Target, a thioredoxin family protein from Clostridium (possibly one domain of it): MMMKITASKEVENLINNEPISIVYFTGTTCMACDVIKEKVSEIIKGYPKVKMGIINGEEEVKLAADYSVFSLPLLILYVDGKESFRASRNFSVLEFTEILDRYYTMMEL

Starting binder, a nanobody: QVQLVESGGGLVQPGRSLRLSCAASGYTLSSRFLAWYRQAPGKQRELVAMINPYGDPTYADSVKGRFTISRDNGKNTVYLQMNSLKPEDTAVYYCNVAFSDYWGQGTQVTVSS

A model of the two together, with the target as the first chain:
Amino acid sequence: MMMKITASKEVENLINNEPISIVYFTGTTCMACDVIKEKVSEIIKGYPKVKMGIINGEEEVKLAADYSVFSLPLLILYVDGKESFRASRNFSVLEFTEILDRYYTMMEL
Amino acid sequence: QVQLVESGGGLVQPGRSLRLSCAASGYTLSSRFLAWYRQAPGKQRELVAMINPYGDPTYADSVKGRFTISRDNGKNTVYLQMNSLKPEDTAVYYCNVAFSDYWGQGTQVTVSS
């Protein structure tokens, strides 16, 4: 499940209320951002208990800075309320999927 | 040449403890996802503990509260402290570095009265 986020409280709720969550910072002038978003969206269909929040980092500049996001896109994986992994536009779908699968399986989700 | 060498296995009675070590050479473990897997005879290899690059551990429910994964970057080593061992913990234990085919040779842990 994917949701649009525009406020810090929404990010905190996602991170703290879900066992595994993804925070994805994107931008409208970023050609790769939609492609990567679609790839991640397809991956998480295999993981129903994973939630994804999408933040426009071009519009929400302060929110991006608060999470140390200084280039777009940036994907951050949270597990049990803690950042586990972050990846820029060059992230590997295979590496991301491997880590997600390890957590999902180990946590019996 | 990359090597991962597990050690610290053995035969122990139920309720006892063992500490497994996995020392790496030719490869730096800092900033990596590190894992301990185990494989009992006739069963598939299963992930029991993982430690992320920030040092935060995650455990399978079957070992939670009994096992502790940790790393010592100065020694280029990852550990698995196994407390309150049970017969069902009997397996060959392997360390692994995520995103790679780097696996150790394994160390046997046998828990038997």

The site joins a strand region of the target (K82 to R86) with a helical face (L94 to M107). Nanobody residues are numbered sequentially along the chain, not by an antibody scheme. All structures and binding changes here come from computation, not experiment.

Each mutant is built on the working design, the best so far, and compared with it. Swaps always refer to the binder.

## Mutant 1: P53M, N96H

The P53M/N96H variant is predicted to lose much of its affinity. In CDR2, P53 grazes target S84; in CDR3, N96 hydrogen-bonds to target R102. The mutant has no reliable docked structure, perhaps because the loop loses proline's rigidity or histidine cannot reproduce that bond.

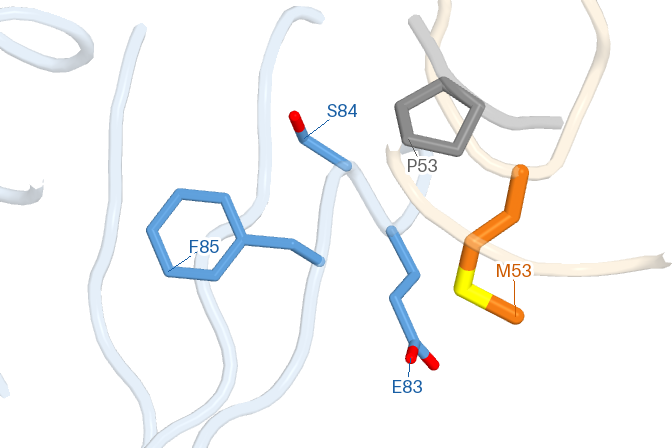
P53M near target E83, S84 and F85, with the old side chain gray, the new one orange and the target's residues blue. Throughout, dashed lines are the polar contacts of just the one model drawn; the text counts only contacts that most of the models share.

## Mutant 2: A35Y, F99L

Together, A35Y and F99L are predicted to benefit binding. In CDR1, A35 scarcely reaches target R102, whereas tyrosine packs against it. In CDR3, leucine keeps target E95 but gives up phenylalanine's contacts with E98 and I99. An aromatic ring suits arginine's flat, charged end, which may explain the gain, though neither swap is tested alone. Both enter the working design.

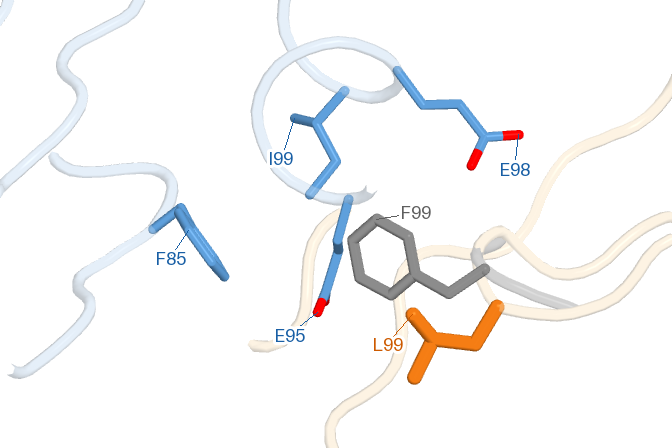
F99L beside target F85, E95, E98 and I99.

## Mutant 3: F33L, Y59G

For F33L with Y59G, weaker binding is predicted. F33 in CDR1 lies against target F85, I99 and Y103; the smaller leucine misses F85. CDR2 position 59 only brushes target M106 either way. Elsewhere, N96 loses its bond to R102, which may add to the cost. New contacts from binder Y35, N52 and D61 to target E98, S84 and E108, respectively, evidently do not compensate.

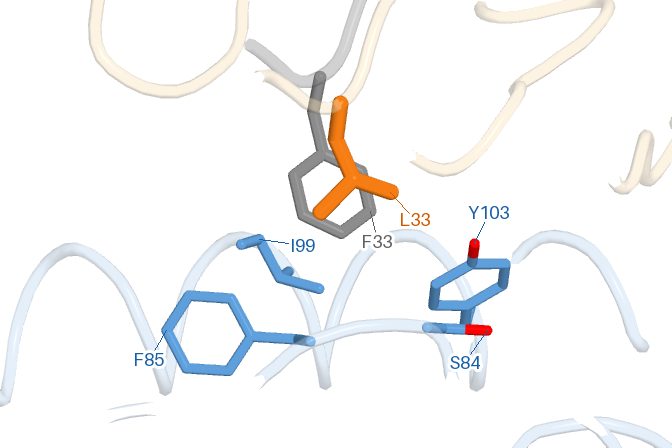
F33L among target S84, F85, I99 and Y103.

## Mutant 4: F33R, Y35A

The F33R/Y35A variant drops sharply in predicted affinity, and its placement becomes uncertain. Alanine removes the ring against target R102, but the starting binder docks with alanine there. The likelier problem is arginine's charge in the hydrophobic patch that F33 covers.

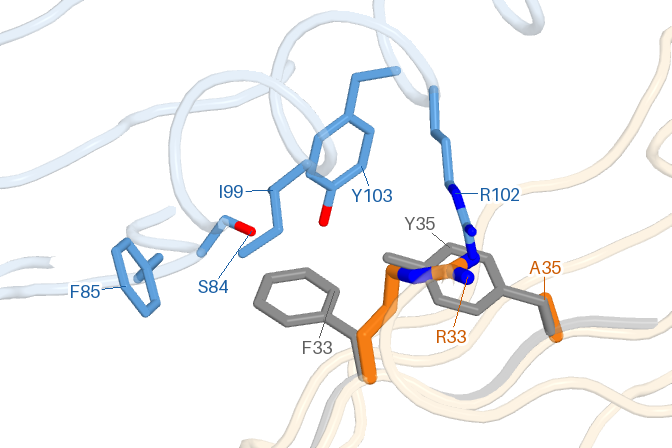
F33R and Y35A overlaid on the earlier pose, near target F85, I99, R102 and Y103.

## Mutant 5: M50S, Y54G

Applied together, M50S and Y54G are predicted to be highly detrimental. In CDR2, M50 spans target R102, Y103 and M106, while Y54 packs on E83 and S84 and hydrogen-bonds to E83. Serine and glycine are probably too small to replace either, and no convincing complex emerges.

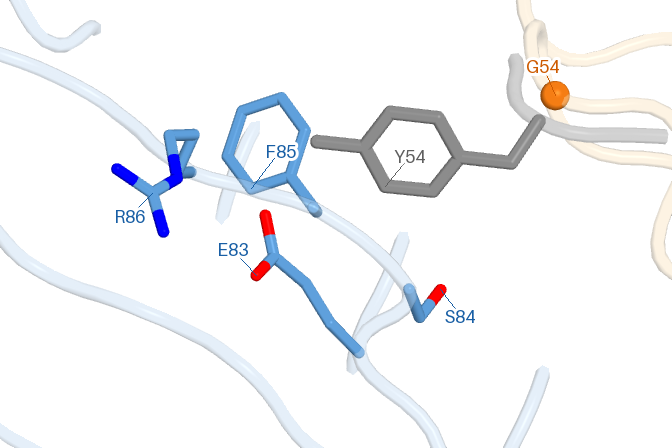
Y54G overlaid on the earlier pose, beside target E83 to R86.

## Mutant 6: F33D, Y35R

In short, F33D with Y35R is expected to bind far worse. No dependable binding mode is found. Aspartate would bring charge to the hydrophobic patch, and arginine would face the like-charged target R102, so either could be responsible.

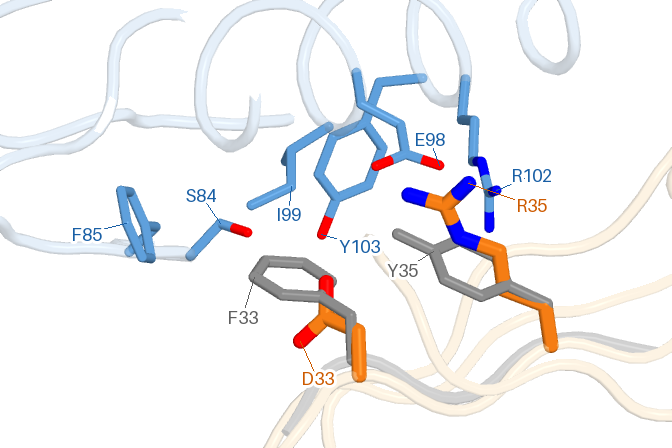
F33D and Y35R overlaid on the earlier pose, near target F85, I99, R102 and Y103.

## Mutant 7: F33R, Y54G

The F33R/Y54G variant is expected to lose affinity heavily. It removes the rings that meet target F85 and E83 and cannot be placed with confidence. Both swaps have appeared only in similarly poor mutants, so their effects remain entangled.

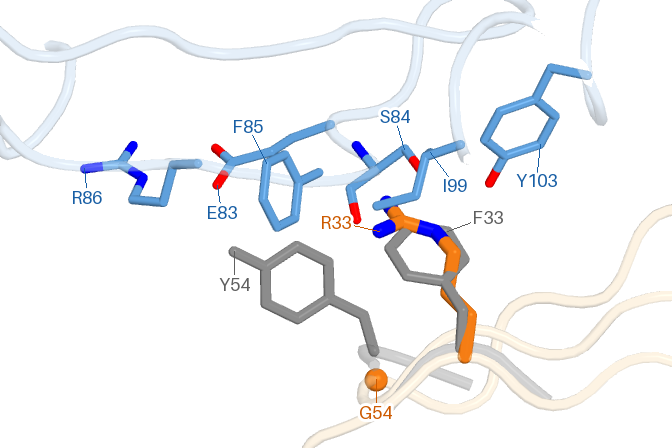
F33R and Y54G overlaid on the earlier pose, near target E83, F85, I99 and Y103.

## Mutant 8: F33L, Y54D

F33L and Y54D are predicted to harm binding severely, leaving no trustworthy pose. Mutant 3 still docks with L33, so suspicion falls on Y54D or the combination. Aspartate would put a negative charge beside target E83.

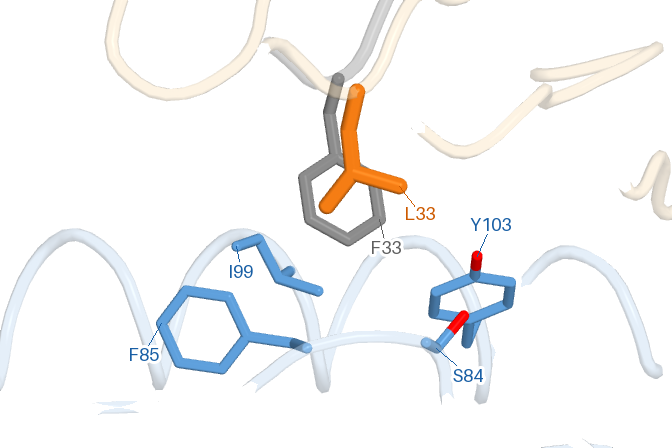
F33L with target S84, F85, I99 and Y103.

## Mutant 9: Y54Q, T58L

For Y54Q with T58L, the predicted result is much weaker binding. Glutamine loses both the packing and the hydrogen bond with target E83 and barely reaches S84. In CDR2, T58 now packs only on target M106, and leucine adds Y103 and M107. The loss at 54 appears to outweigh this wider contact.

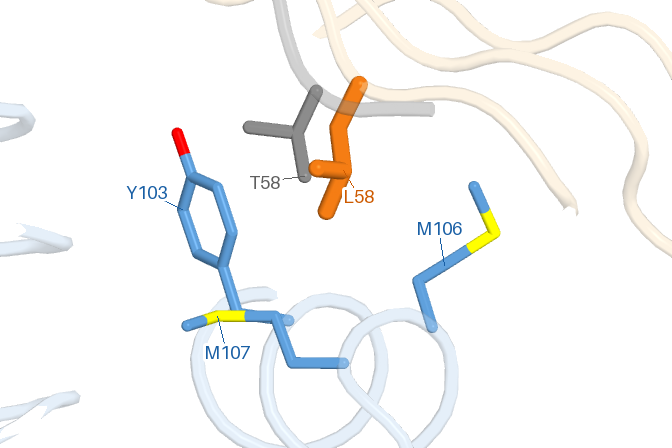
T58L against target Y103, M106 and M107.

## Mutant 10: N52T, Y54R

The N52T/Y54R variant suffers a large predicted loss of affinity. N52 in CDR2 lightly touches target E83, S84 and Y103. Arginine at 54 could in principle pair with E83, yet no credible complex forms, suggesting that opposite charge is not enough, or that branched threonine fits poorly.

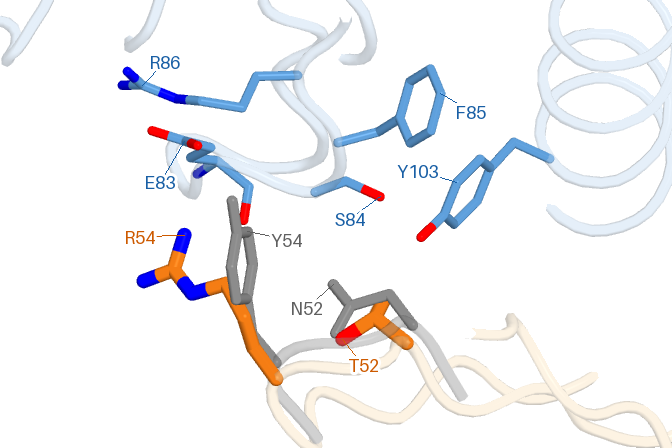
Y54R and N52T overlaid on the earlier pose, near target E83, S84 and Y103.

## Mutant 11: D56G, N96F

In this binder, D56G and N96F are predicted to be very damaging. Glycine cannot make the salt bridge from D56 in CDR2 to target K82, nor can phenylalanine replace N96's hydrogen bond to R102. With both polar links removed, the docking is unresolved.

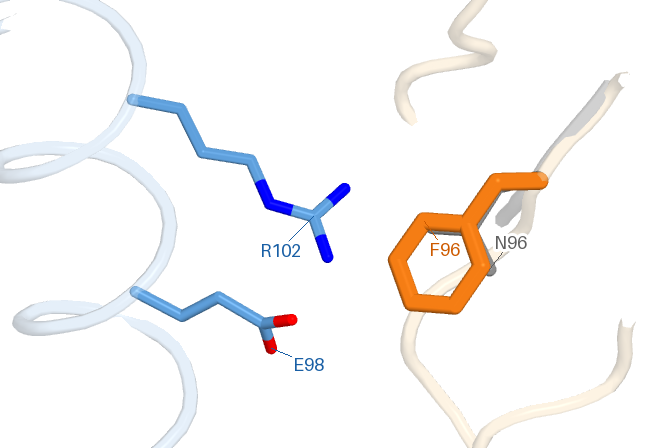
N96F overlaid on the earlier pose, beside target E98 and R102.

## Mutant 12: F33H, Y54H

For F33H with Y54H, far poorer binding is expected. The model finds no firm placement. Histidine is aromatic but smaller and more polar, so it may cover target F85 and I99 poorly from 33, or fall short of E83 from 54.

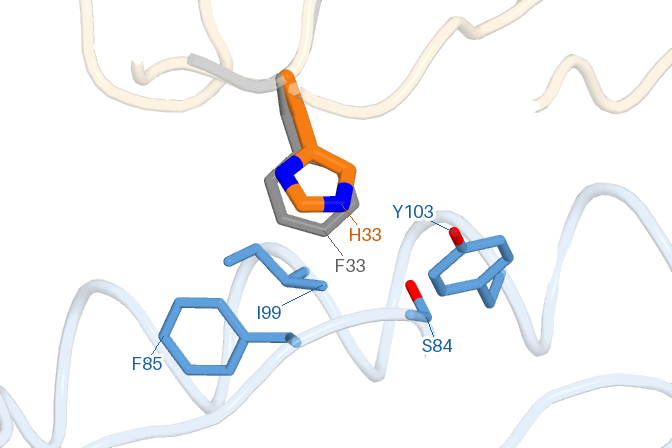
F33H overlaid on the earlier pose, among target S84, F85, I99 and Y103.

## Mutant 13: T58M, Y59I

The T58M/Y59I variant gains predicted affinity. Methionine extends threonine's contact with target M106 to Y103 and M107, while position 59 still only skims M106. Leucine makes the same contacts in mutant 9, but there Y54 is missing. Hydrophobic reach at 58 plausibly helps, though Y59I may contribute. Both swaps join the working design.

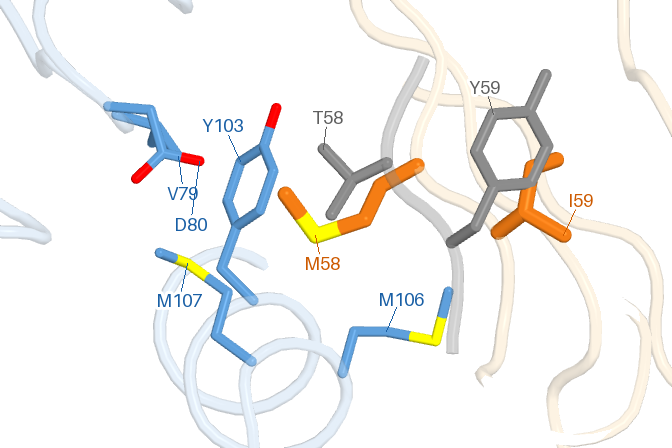
T58M and Y59I near target V79, D80, Y103, M106 and M107.

## Mutant 14: N52D, Y54S

Together, N52D and Y54S are predicted to be strongly unfavorable, with no well-defined complex. N52 now packs on target S84, and aspartate would add negative charge near E83. Serine keeps a hydroxyl at 54 but probably lacks tyrosine's reach.

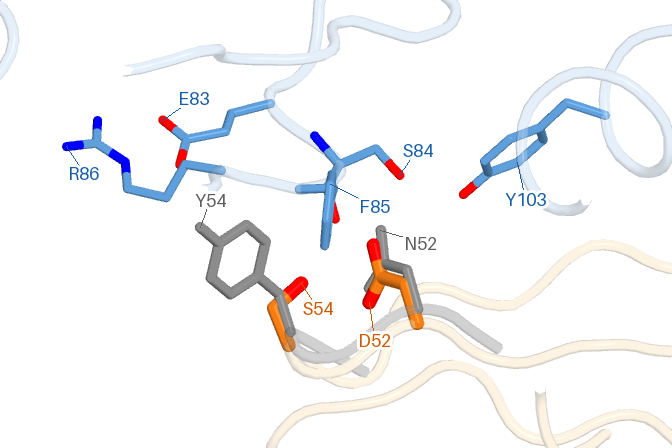
Y54S and N52D overlaid on the earlier pose, near target E83, S84 and Y103.

## Mutant 15: F33M, N52H

F33M with N52H means much worse predicted binding. The pose is again uncertain. Methionine is hydrophobic but offers target F85 and Y103 no flat ring, and histidine may crowd S84.

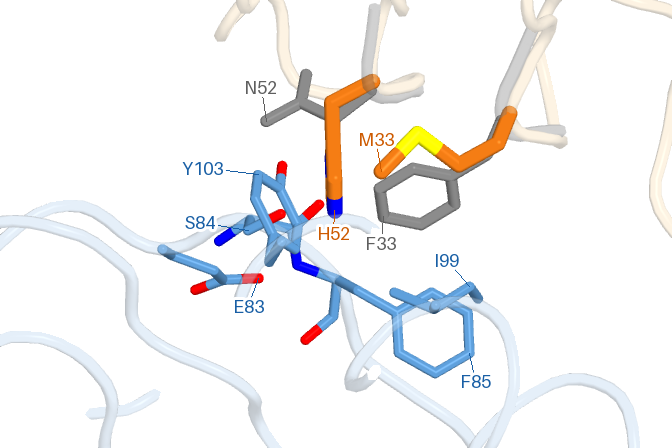
F33M and N52H overlaid on the earlier pose, near target S84, F85, I99 and Y103.

## Mutant 16: N52Q, N96W

The N52Q/N96W variant falls steeply in computed affinity and has no reliable orientation. Both asparagines grow: glutamine may overfill the space by target S84, and tryptophan lacks the amide oxygen that can accept a hydrogen bond from R102.

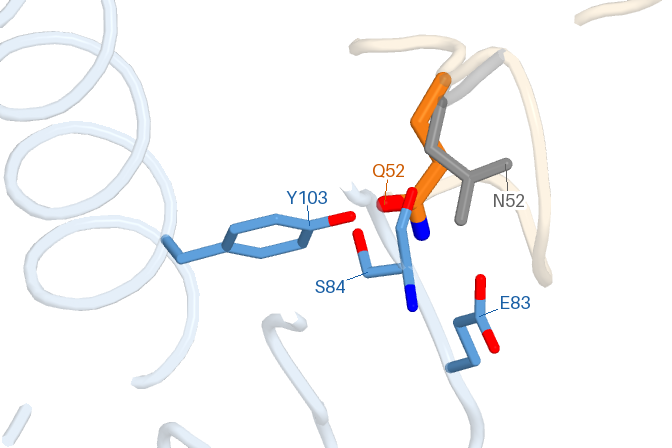
N52Q overlaid on the earlier pose, beside target E83, S84 and Y103.

## Mutant 17: F33E, Y35W

Applied here, F33E and Y35W are predicted to impair binding greatly. No persuasive docking results. Glutamate brings charge to the hydrophobic patch, which could mask whatever tryptophan's larger ring does against target R102.

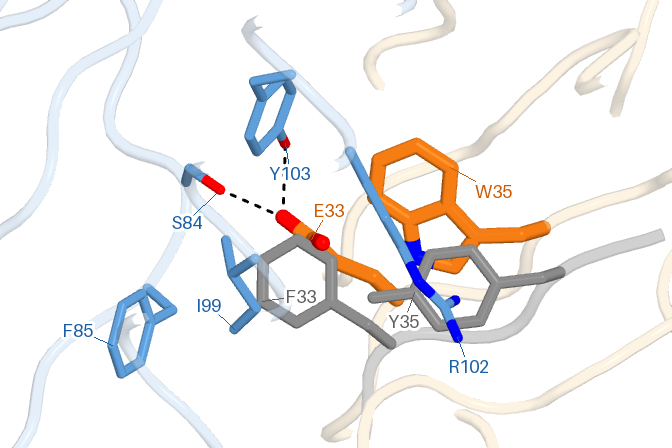
F33E and Y35W near target F85, I99, R102 and Y103.

## Mutant 18: R32F, F33V

R32F with F33V is predicted to give far weaker binding. R32 in CDR1 grazes target E95, whereas phenylalanine makes no consistent contact. Valine at 33 packs only on target S84, abandoning F85, I99 and Y103, which is the likelier cause.

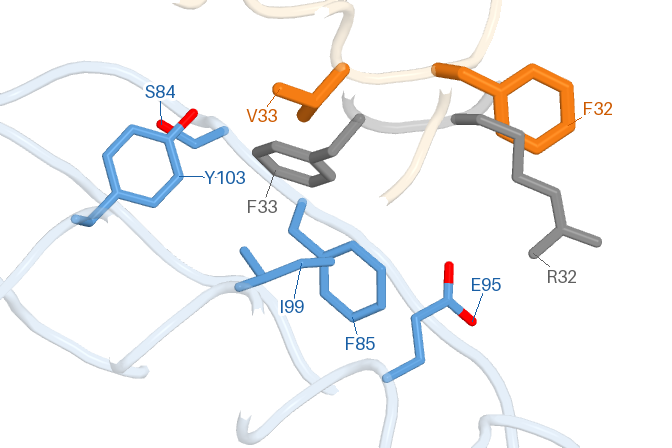
F33V and R32F near target S84, F85, E95, I99 and Y103.

## Mutant 19: A98P, L99N

The A98P/L99N variant roughly keeps its predicted affinity. In CDR3, proline turns alanine's glancing contacts with target E95, E98 and R102 into packing on E95 and I99. Binder L99 now meets target L94, E95 and E98; asparagine retains the first two. Gain and loss may cancel, and the working design stays unchanged.

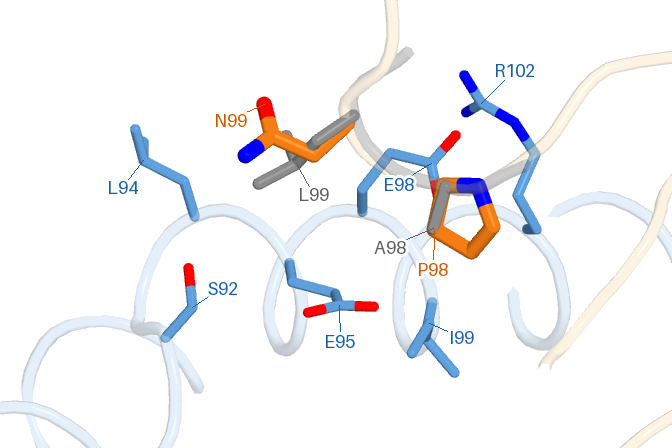
L99N and A98P beside target L94, E95, E98, I99 and R102.

## The resulting design

Mutant 13 is the best overall, carrying A35Y, T58M, Y59I and F99L. It is predicted to bind better than the starting nanobody, with moderate confidence in the modelled interface.

Final sequence: QVQLVESGGGLVQPGRSLRLSCAASGYTLSSRFLYWYRQAPGKQRELVAMINPYGDPMIADSVKGRFTISRDNGKNTVYLQMNSLKPEDTAVYYCNVALSDYWGQGTQVTVSS

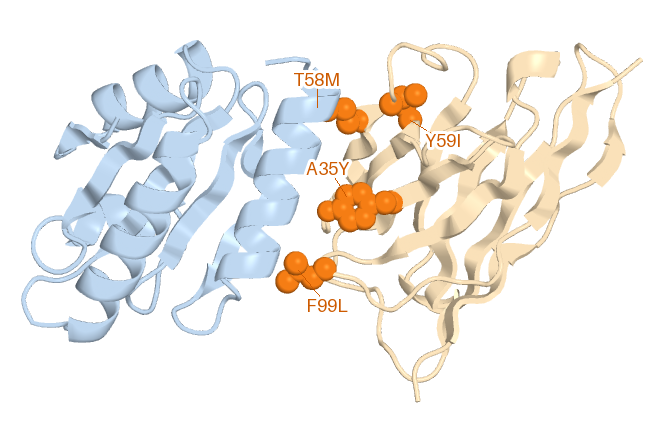
The final complex, with the target pale blue, the binder pale orange and side chains that differ from the start as orange spheres.

## What this target wants

Because every mutant pairs two swaps, preferences at single positions are inferences. The predictions favor two aromatic anchors on the binder: F33 against target F85, I99 and Y103, and Y54 against E83 and S84, with a hydrogen bond to E83. Every mutant that replaces either fares worse.

Along the helix, they favor surrounding target R102 with binder Y35, L47 and M50 for packing and Y37 and N96 for hydrogen bonds. A long hydrophobic side chain at 58, such as methionine, covers Y103, M106 and M107. At the strand, the favored design keeps compact N52 by target S84 and acidic D56 paired with K82. Binder positions 59, 98 and 99 appear more tolerant.

The predictions argue against charge or smaller side chains at 33, losing tyrosine at 54, bulky rings at 96, and stripping the side chains from 50 or 56.